The target is a PAS domain S-box protein from Alphaproteobacteria.

Target sequence: MDRSEHSLGTSSKFELLVQSVTDYAIYMLDAQGRVASWNPGARRFKGYEHDEIIGEHFSRFYTQEDQTREIPRIALETAERDGRFEAEGWRVRKDGSRFWASVVIDPIRNPTGTVVGFAKVTRDLTERRVAEEE

Starting minibinder sequence: MSSLEELLLALAKFYFYYKEYLGKENSKEQLEKKKKELEPKLSEEQKEIFEEFSEELIEEIEKQ

Here is the predicted structure of the unmutated complex.
């Protein structure tokens, strides 16, 4: 069996699915909170290219106020402790603009139970929030 | 949390485990265990979508 066909078939289907859900940023963090993958949806509304963001700490997506309050660290600690962190709040794009986001973070554990990373789903709710306030 | 967000998390987590187990001993059995761990959070409609995706990856890793 050709290794190329094997690798591309399965990975390509998942990547196409993730790419098709353009209203969501879906990406992975390592155990220290650094970005380990970056989908096209994340690029579209957060503004970062893949090469700019892989390896950077995800706290940069938070407002300075929330960084000062250590909200990013608390989010990962909560996800690890409780199995999920879920919240709404302001996040910051590359250009400095803010968007209201729904965020869910789940831990990823290896077979021995050790957290090796986090899966994160973020949805931009700014338009929905404005519509609901009318 | 929306049901779509649950599905997306399950798909992303399963893909991560597939990549983690690729080329390792007992990888099929380990992935089937993760499938069972992730399915209960999903609605019946989402279980069908997740089943199609996860079975394709389980078949793929079995060919290793």
């Amino acid at each position: 069996m050709d290794r190329s066909e094997h690798s591309l078939g399965t990975s390509s289907k998942f990547e196409l699915l993730v790419q098709s859900v353009t209203d969501y940023a879906i990406y992975m963090l390592d155990a220290q909170g650094r970005v380990a993958s970056w989908n096209p949806g994340a690029r579209r509304f957060k503004g970062y290219e893949h090469d700019e963001i892989i390896g950077e700490h995800f706290s940069r997506f938070y407002t300075q106020e929330d960084q000062t309050r250590e909200i990013p660290r608390i989010a990962l600690e909560t996800a690890e402790r409780d199995g999920r962190f879920e919240a709404e709040g302001w996040r910051v794009r590359k250009d400095g603009s803010r968007f209201w986001a729904s965020v869910v973070i789940d831990p990823i554990r290896n077979p021995t139970g050790t957290v090796v990373g986090f899966a994160k789903v973020t949805r931009d709710l700014t338009e929905r929030r404005v519509a609901e306030e009318e | 949390m929306s049901s779509l967000e649950e599905l997306l998390l399950a798909l992303a987590k399963f893909y991560f485990y597939y990549k983690e187990y690729l080329g390792k001993e007992n990888s099929k059995e380990q992935l089937e265990k993760k499938k069972k761990e992730l399915e209960p959070k999903l609605s019946e409609e989402q279980k069908e979508i997740f089943e199609e995706f996860s079975e394709e990856l389980i078949e793929e890793i079995e060919k290793q």

All structures and outcomes here are computed predictions, and none has been tested by experiment.

The first mutant, F16I, ranks worse than the starting design, which remains the parent sequence. F16, in the binder's first helix, lies against target M28 and I108, whereas isoleucine keeps only M28. The shorter, β-branched side chain probably lacks the reach to span this hydrophobic patch.

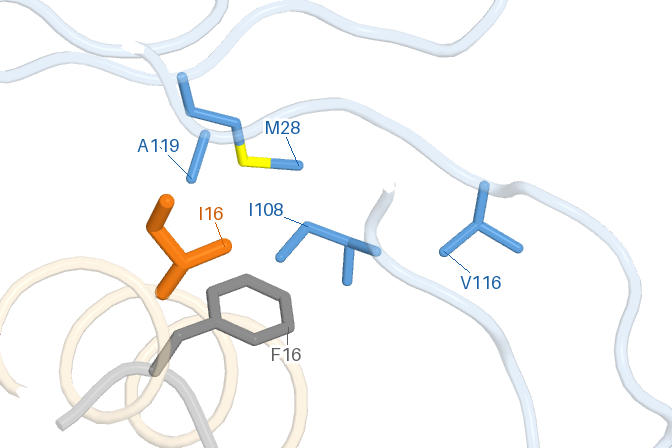
F16I beside target M28, I108, V116 and A119, with the old side chain in gray, the new one in orange and target residues in blue. Here and below, any dashes link polar atoms that lie close in one sampled model; the text counts only contacts that most of the models share.

E60Q, in the third helix, ranks about level with the parent sequence. Neither glutamate nor glutamine makes a lasting contact with the target, which may be why removing the charge matters so little. The mutation is not kept.

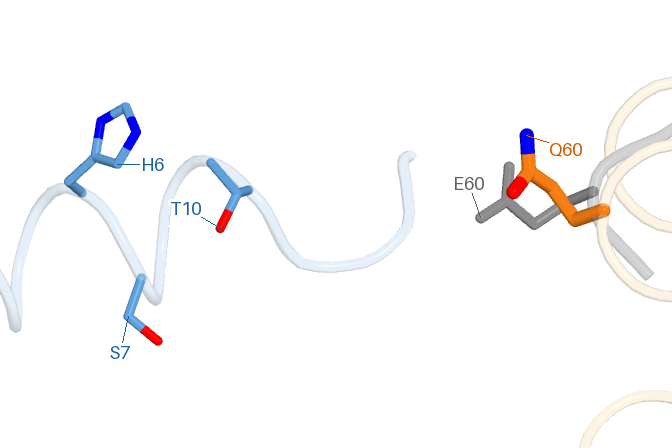
E60Q with target H6, S7 and T10.

Y18Q also leaves the ranking essentially unchanged and is set aside. Neither side chain at this first-helix position steadily engages the target. Elsewhere, binder L4 picks up target V21, while the backbone of binder M1 loses its hydrogen bond to target E86.

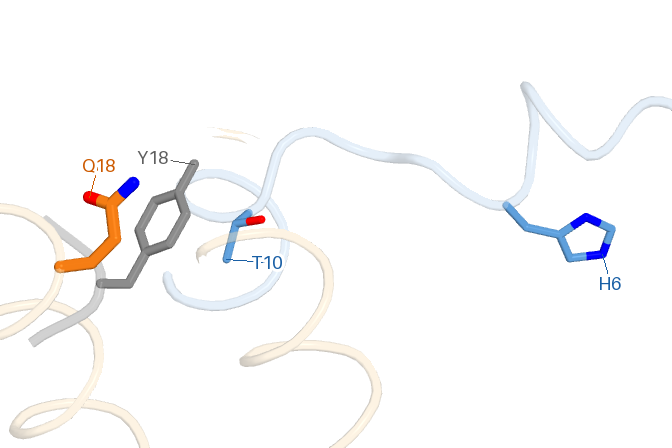
Y18Q with target H6 and T10.

The E56L mutant scores below the parent sequence. From the third helix, E56 forms a salt bridge with target K13; leucine cannot pair with that charge and finds no steady partner of its own. The binder's own K13 also stops packing against target D106. The lost ion pair is the likeliest cost.

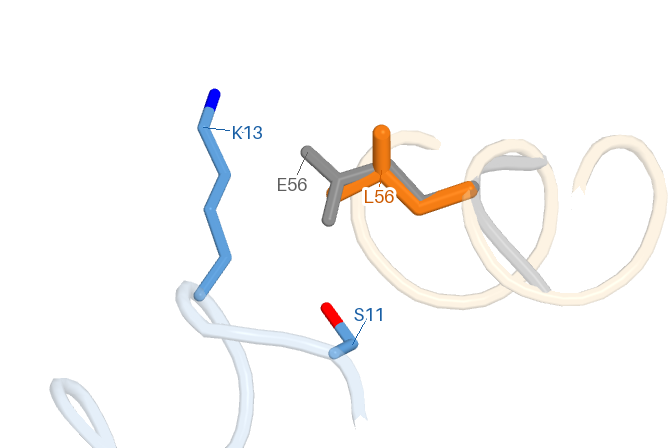
E56L near target S11 and K13, with the old binder superimposed on the new pose.

Together, A12L and F53I rank better than the parent sequence. In the first helix, A12 only grazes target F14 and I26, but leucine settles against I26, Y27, M28 and A119. In the third, I53 retains the contact that F53 has with target F14 and adds K13 and L17. Binder E52 and E56 also make new contacts with target K13. Fuller burial of hydrophobic surface plausibly explains the gain, though neither mutation can be credited alone. This mutant becomes the parent sequence.

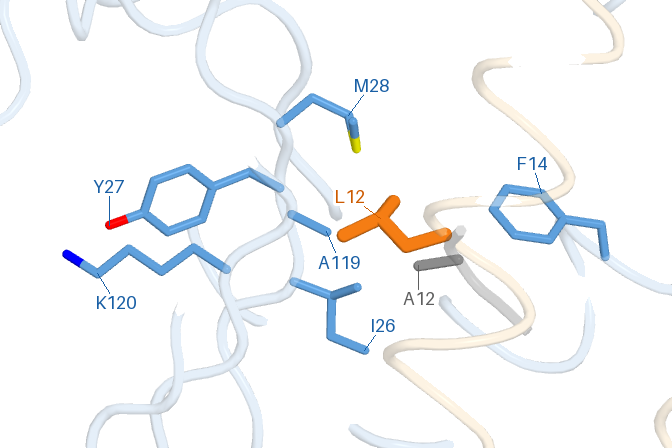
A12L among target F14, I26, Y27, M28 and A119.

Exchanging both new residues for their isomers, L12I with I53L, gives a mutant that ranks worse. I12 holds target I26 and M28 but lets go of Y27 and A119. L53 loses target F14, which binder L57 now touches. Since size is unchanged, side-chain shape appears to matter at one or both positions.

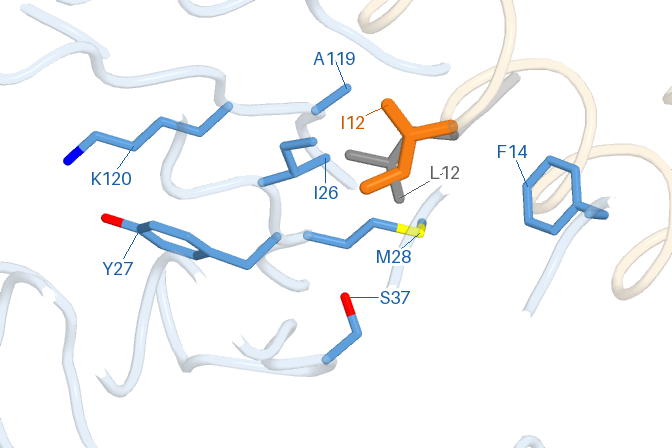
L12I among target F14, I26, Y27, M28 and A119.

L12I combined with F16S scores below the parent sequence as well. I12 again misses target Y27, and the small, polar serine keeps target I108 while giving up M28 and V116. Both mutations thin the hydrophobic face of the first helix, so either could be responsible.

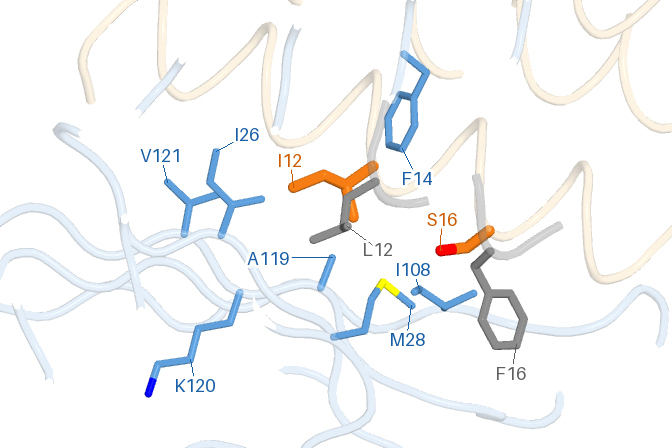
L12I and F16S with target F14, I26, M28, I108 and A119.

With L9I, the ranking stays about the same, and leucine is retained. Both residues at this first-helix position rest on target V104, D106, A119 and V121. The site seems to accept either branching pattern in an aliphatic side chain of this size.

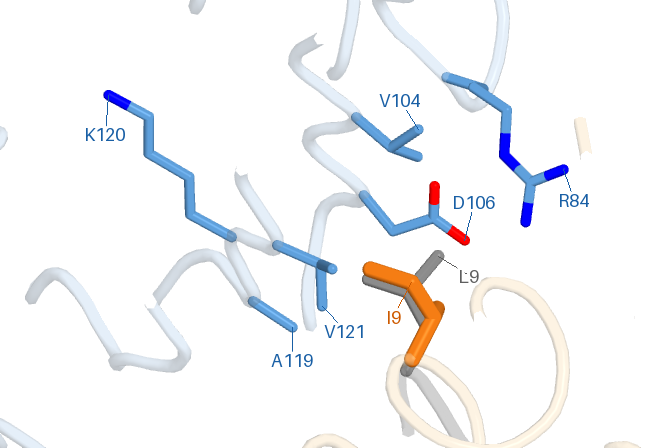
L9I against target V104, D106, A119 and V121.

At the same position, L9K ranks far worse. Lysine gains a salt bridge with target D106, but abandons A119 and V121 and brings its positive charge close to target R84. The new ion pair apparently cannot pay for the lost hydrophobic packing and the nearby like charge.

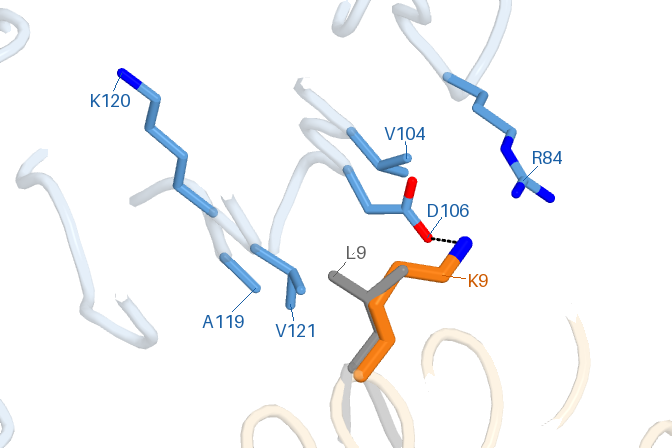
L9K with target R84, V104, D106, A119 and V121.

F16M scores above the parent sequence and is carried forward. Methionine keeps target M28 and I108 and trades V116 for G117, F118 and A119. Long, unbranched and flexible, it can probably follow this strand in a way that a rigid ring or a shorter side chain cannot. Binder Y15, E20 and Y21 also gain contacts with target M28, V116 and P111, respectively, although binder Y17 loses its hydrogen bond to the backbone of target R109.

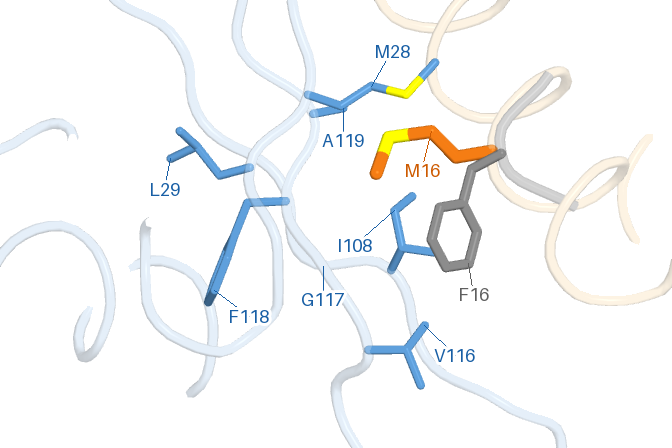
F16M with target M28, I108, V116, G117, F118 and A119.

The first-helix mutation L8R ranks far worse than the new parent sequence. L8 sits among target V21, Y24 and I26. Of these, arginine keeps only V21, instead forming a salt bridge with target D23 and a hydrogen bond to the backbone of L17. Binder L4 also loses target Y24, and binder L9 loses target V104 and D106, suggesting that accommodating the charge disturbs the neighboring packing.

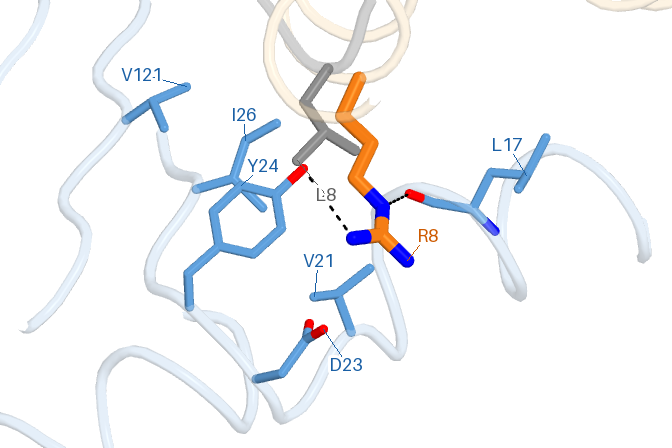
L8R with target L17, V21, D23, Y24 and I26.

A mutant pairing the reversion M16F with I53L scores far below the parent sequence. Phenylalanine recovers target V116 at the expense of G117, F118 and A119, while L53 touches target F14 but no longer K13 or L17. The salt bridge from binder E56 to target K13 returns without rescuing the design. The earlier single mutation implicates position 16, but the share due to I53L is unknown.

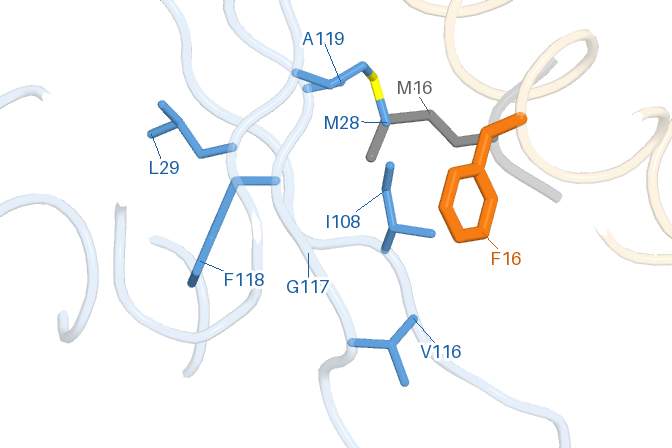
M16F with target M28, I108, V116, G117, F118 and A119.

L9Y ranks worse than the parent sequence. Tyrosine preserves all of leucine's partners, adds target K120, and forms hydrogen bonds with target D106 and the backbone of A119. Nearby, however, binder E6 loses its salt bridge to target R84, and binder M1 and L12 part from target V104 and F14, respectively. The bulky ring may win its local contacts at the expense of the helix's overall fit.

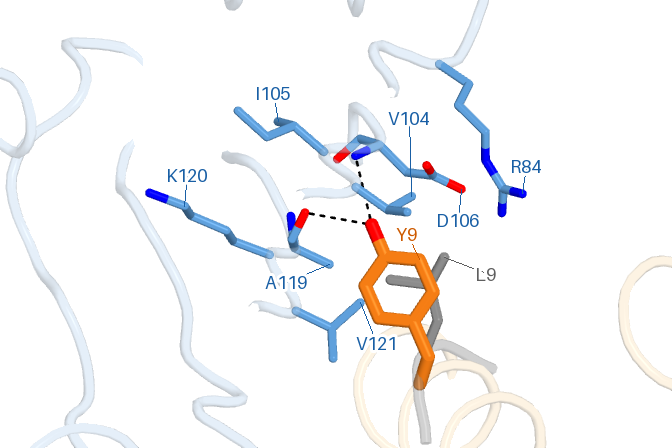
L9Y with target R84, V104, D106, A119, K120 and V121.

Y18F, which removes only a hydroxyl group, scores far below the parent sequence. In this background Y18 leans on target L8, whereas phenylalanine has no steady partner, and binder M16 slips away from target G117 and F118. The contacts do not readily explain so large a drop, particularly as glutamine is tolerated here in the starting design.

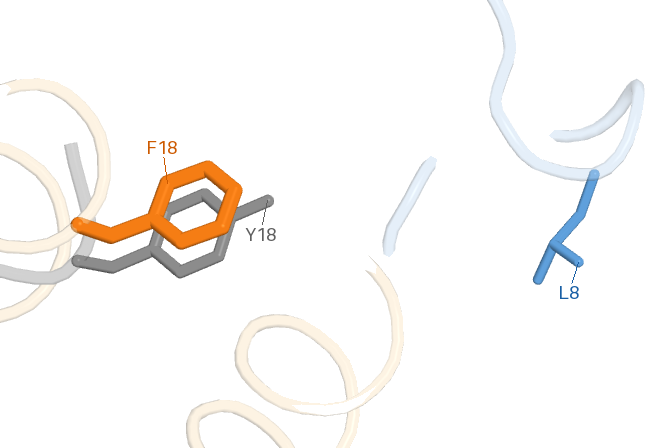
Y18F with target L8.

The double mutant carrying E6Y and E56S ranks worse. In the first helix, tyrosine replaces the salt bridge to target R84 with a glancing contact. In the third, E56 lies against target S12 and K13 and hydrogen-bonds to the K13 backbone, while serine scarcely reaches that lysine. Each mutation removes an acid beside a basic target residue, and their effects cannot be separated.

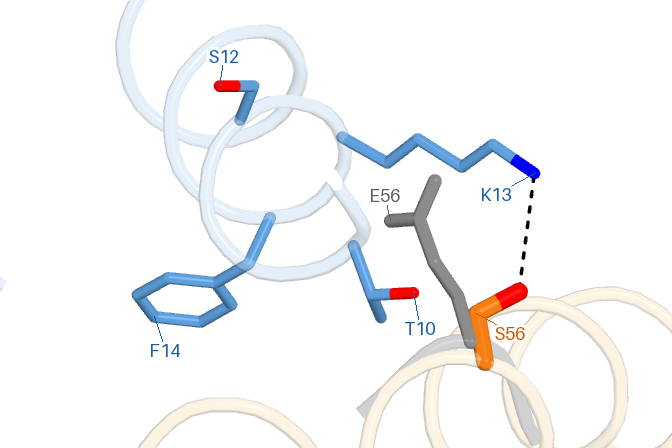
E56S with target T10, S12, K13 and F14.

Y15H with Y21N ranks far worse than the parent sequence. Both lie in the first helix. Y15 covers target L8, F14 and M28, of which histidine retains only F14, and asparagine all but loses the contact of Y21 with target P111. Binder M16 again parts from target G117 and F118. The smaller, more polar residues probably cover too little nonpolar surface, though either might account for most of the loss.

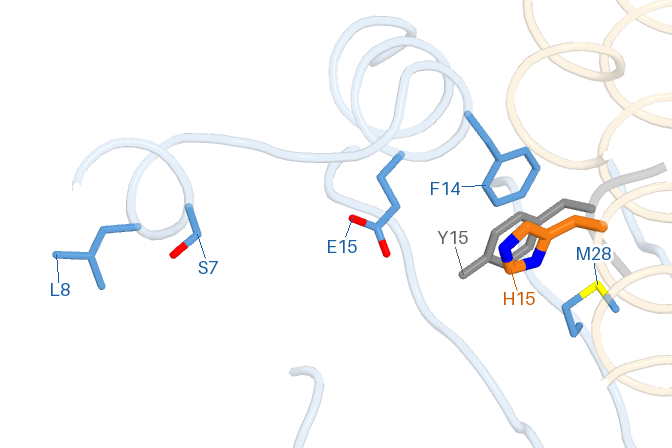
Y15H with target L8, F14, E15 and M28.

L8Y scores above the parent sequence and is kept. Tyrosine maintains the contacts with target V21, Y24 and I26 and extends to L17. Binder E5 also gains target V121, and binder L11 gains target L17. Unlike arginine, the uncharged ring seems to enlarge the hydrophobic contact without disturbing its neighbors.

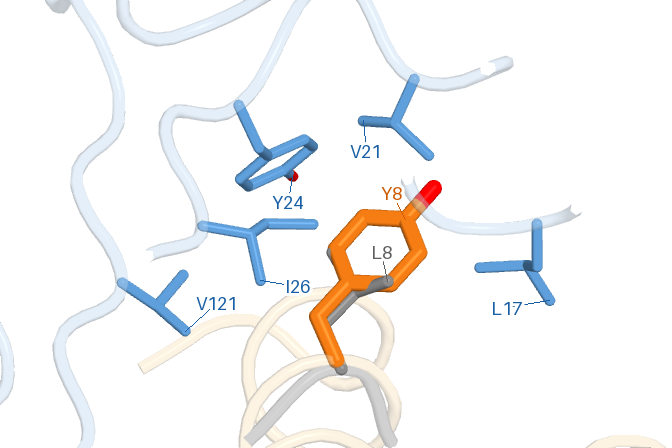
L8Y among target L17, V21, Y24, I26 and V121.

The best design overall carries L8Y, A12L, F16M and F53I. It ranks far better than the starting design, and its interface is predicted with confidence.

Final sequence: MSSLEELYLALLKFYMYYKEYLGKENSKEQLEKKKKELEPKLSEEQKEIFEEISEELIEEIEKQ

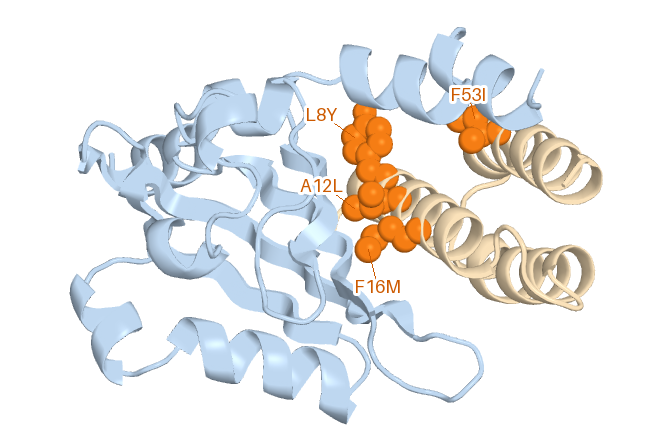
The final complex, with the target in pale blue, the binder in pale orange and the side chains that differ from the start as orange spheres.

The predictions favor a binder whose first helix lays a closely fitted hydrophobic face across the target's strands. Binder position 8 does best with tyrosine, against target L17, V21, Y24 and I26. Position 9 suits leucine or isoleucine over target V104, A119 and V121, and position 16 prefers methionine, reaching from target M28 and I108 to G117, F118 and A119. Leucine at 12, on target I26, Y27 and M28, and isoleucine at 53, on target F14 and L17, are favored as a pair.

Around this core, the predictions favor keeping binder E56 beside target K13, and tyrosine over phenylalanine at binder position 18. Support for binder E6, Y15 and Y21, facing target R84, M28 and P111 respectively, comes only from double mutants. The changes predicted to be worth avoiding are a positive charge at binder position 8 or 9, a bulky ring at 9, and a short side chain at 16. In these models, a new salt bridge or hydrogen bond does not make up for disrupted hydrophobic packing.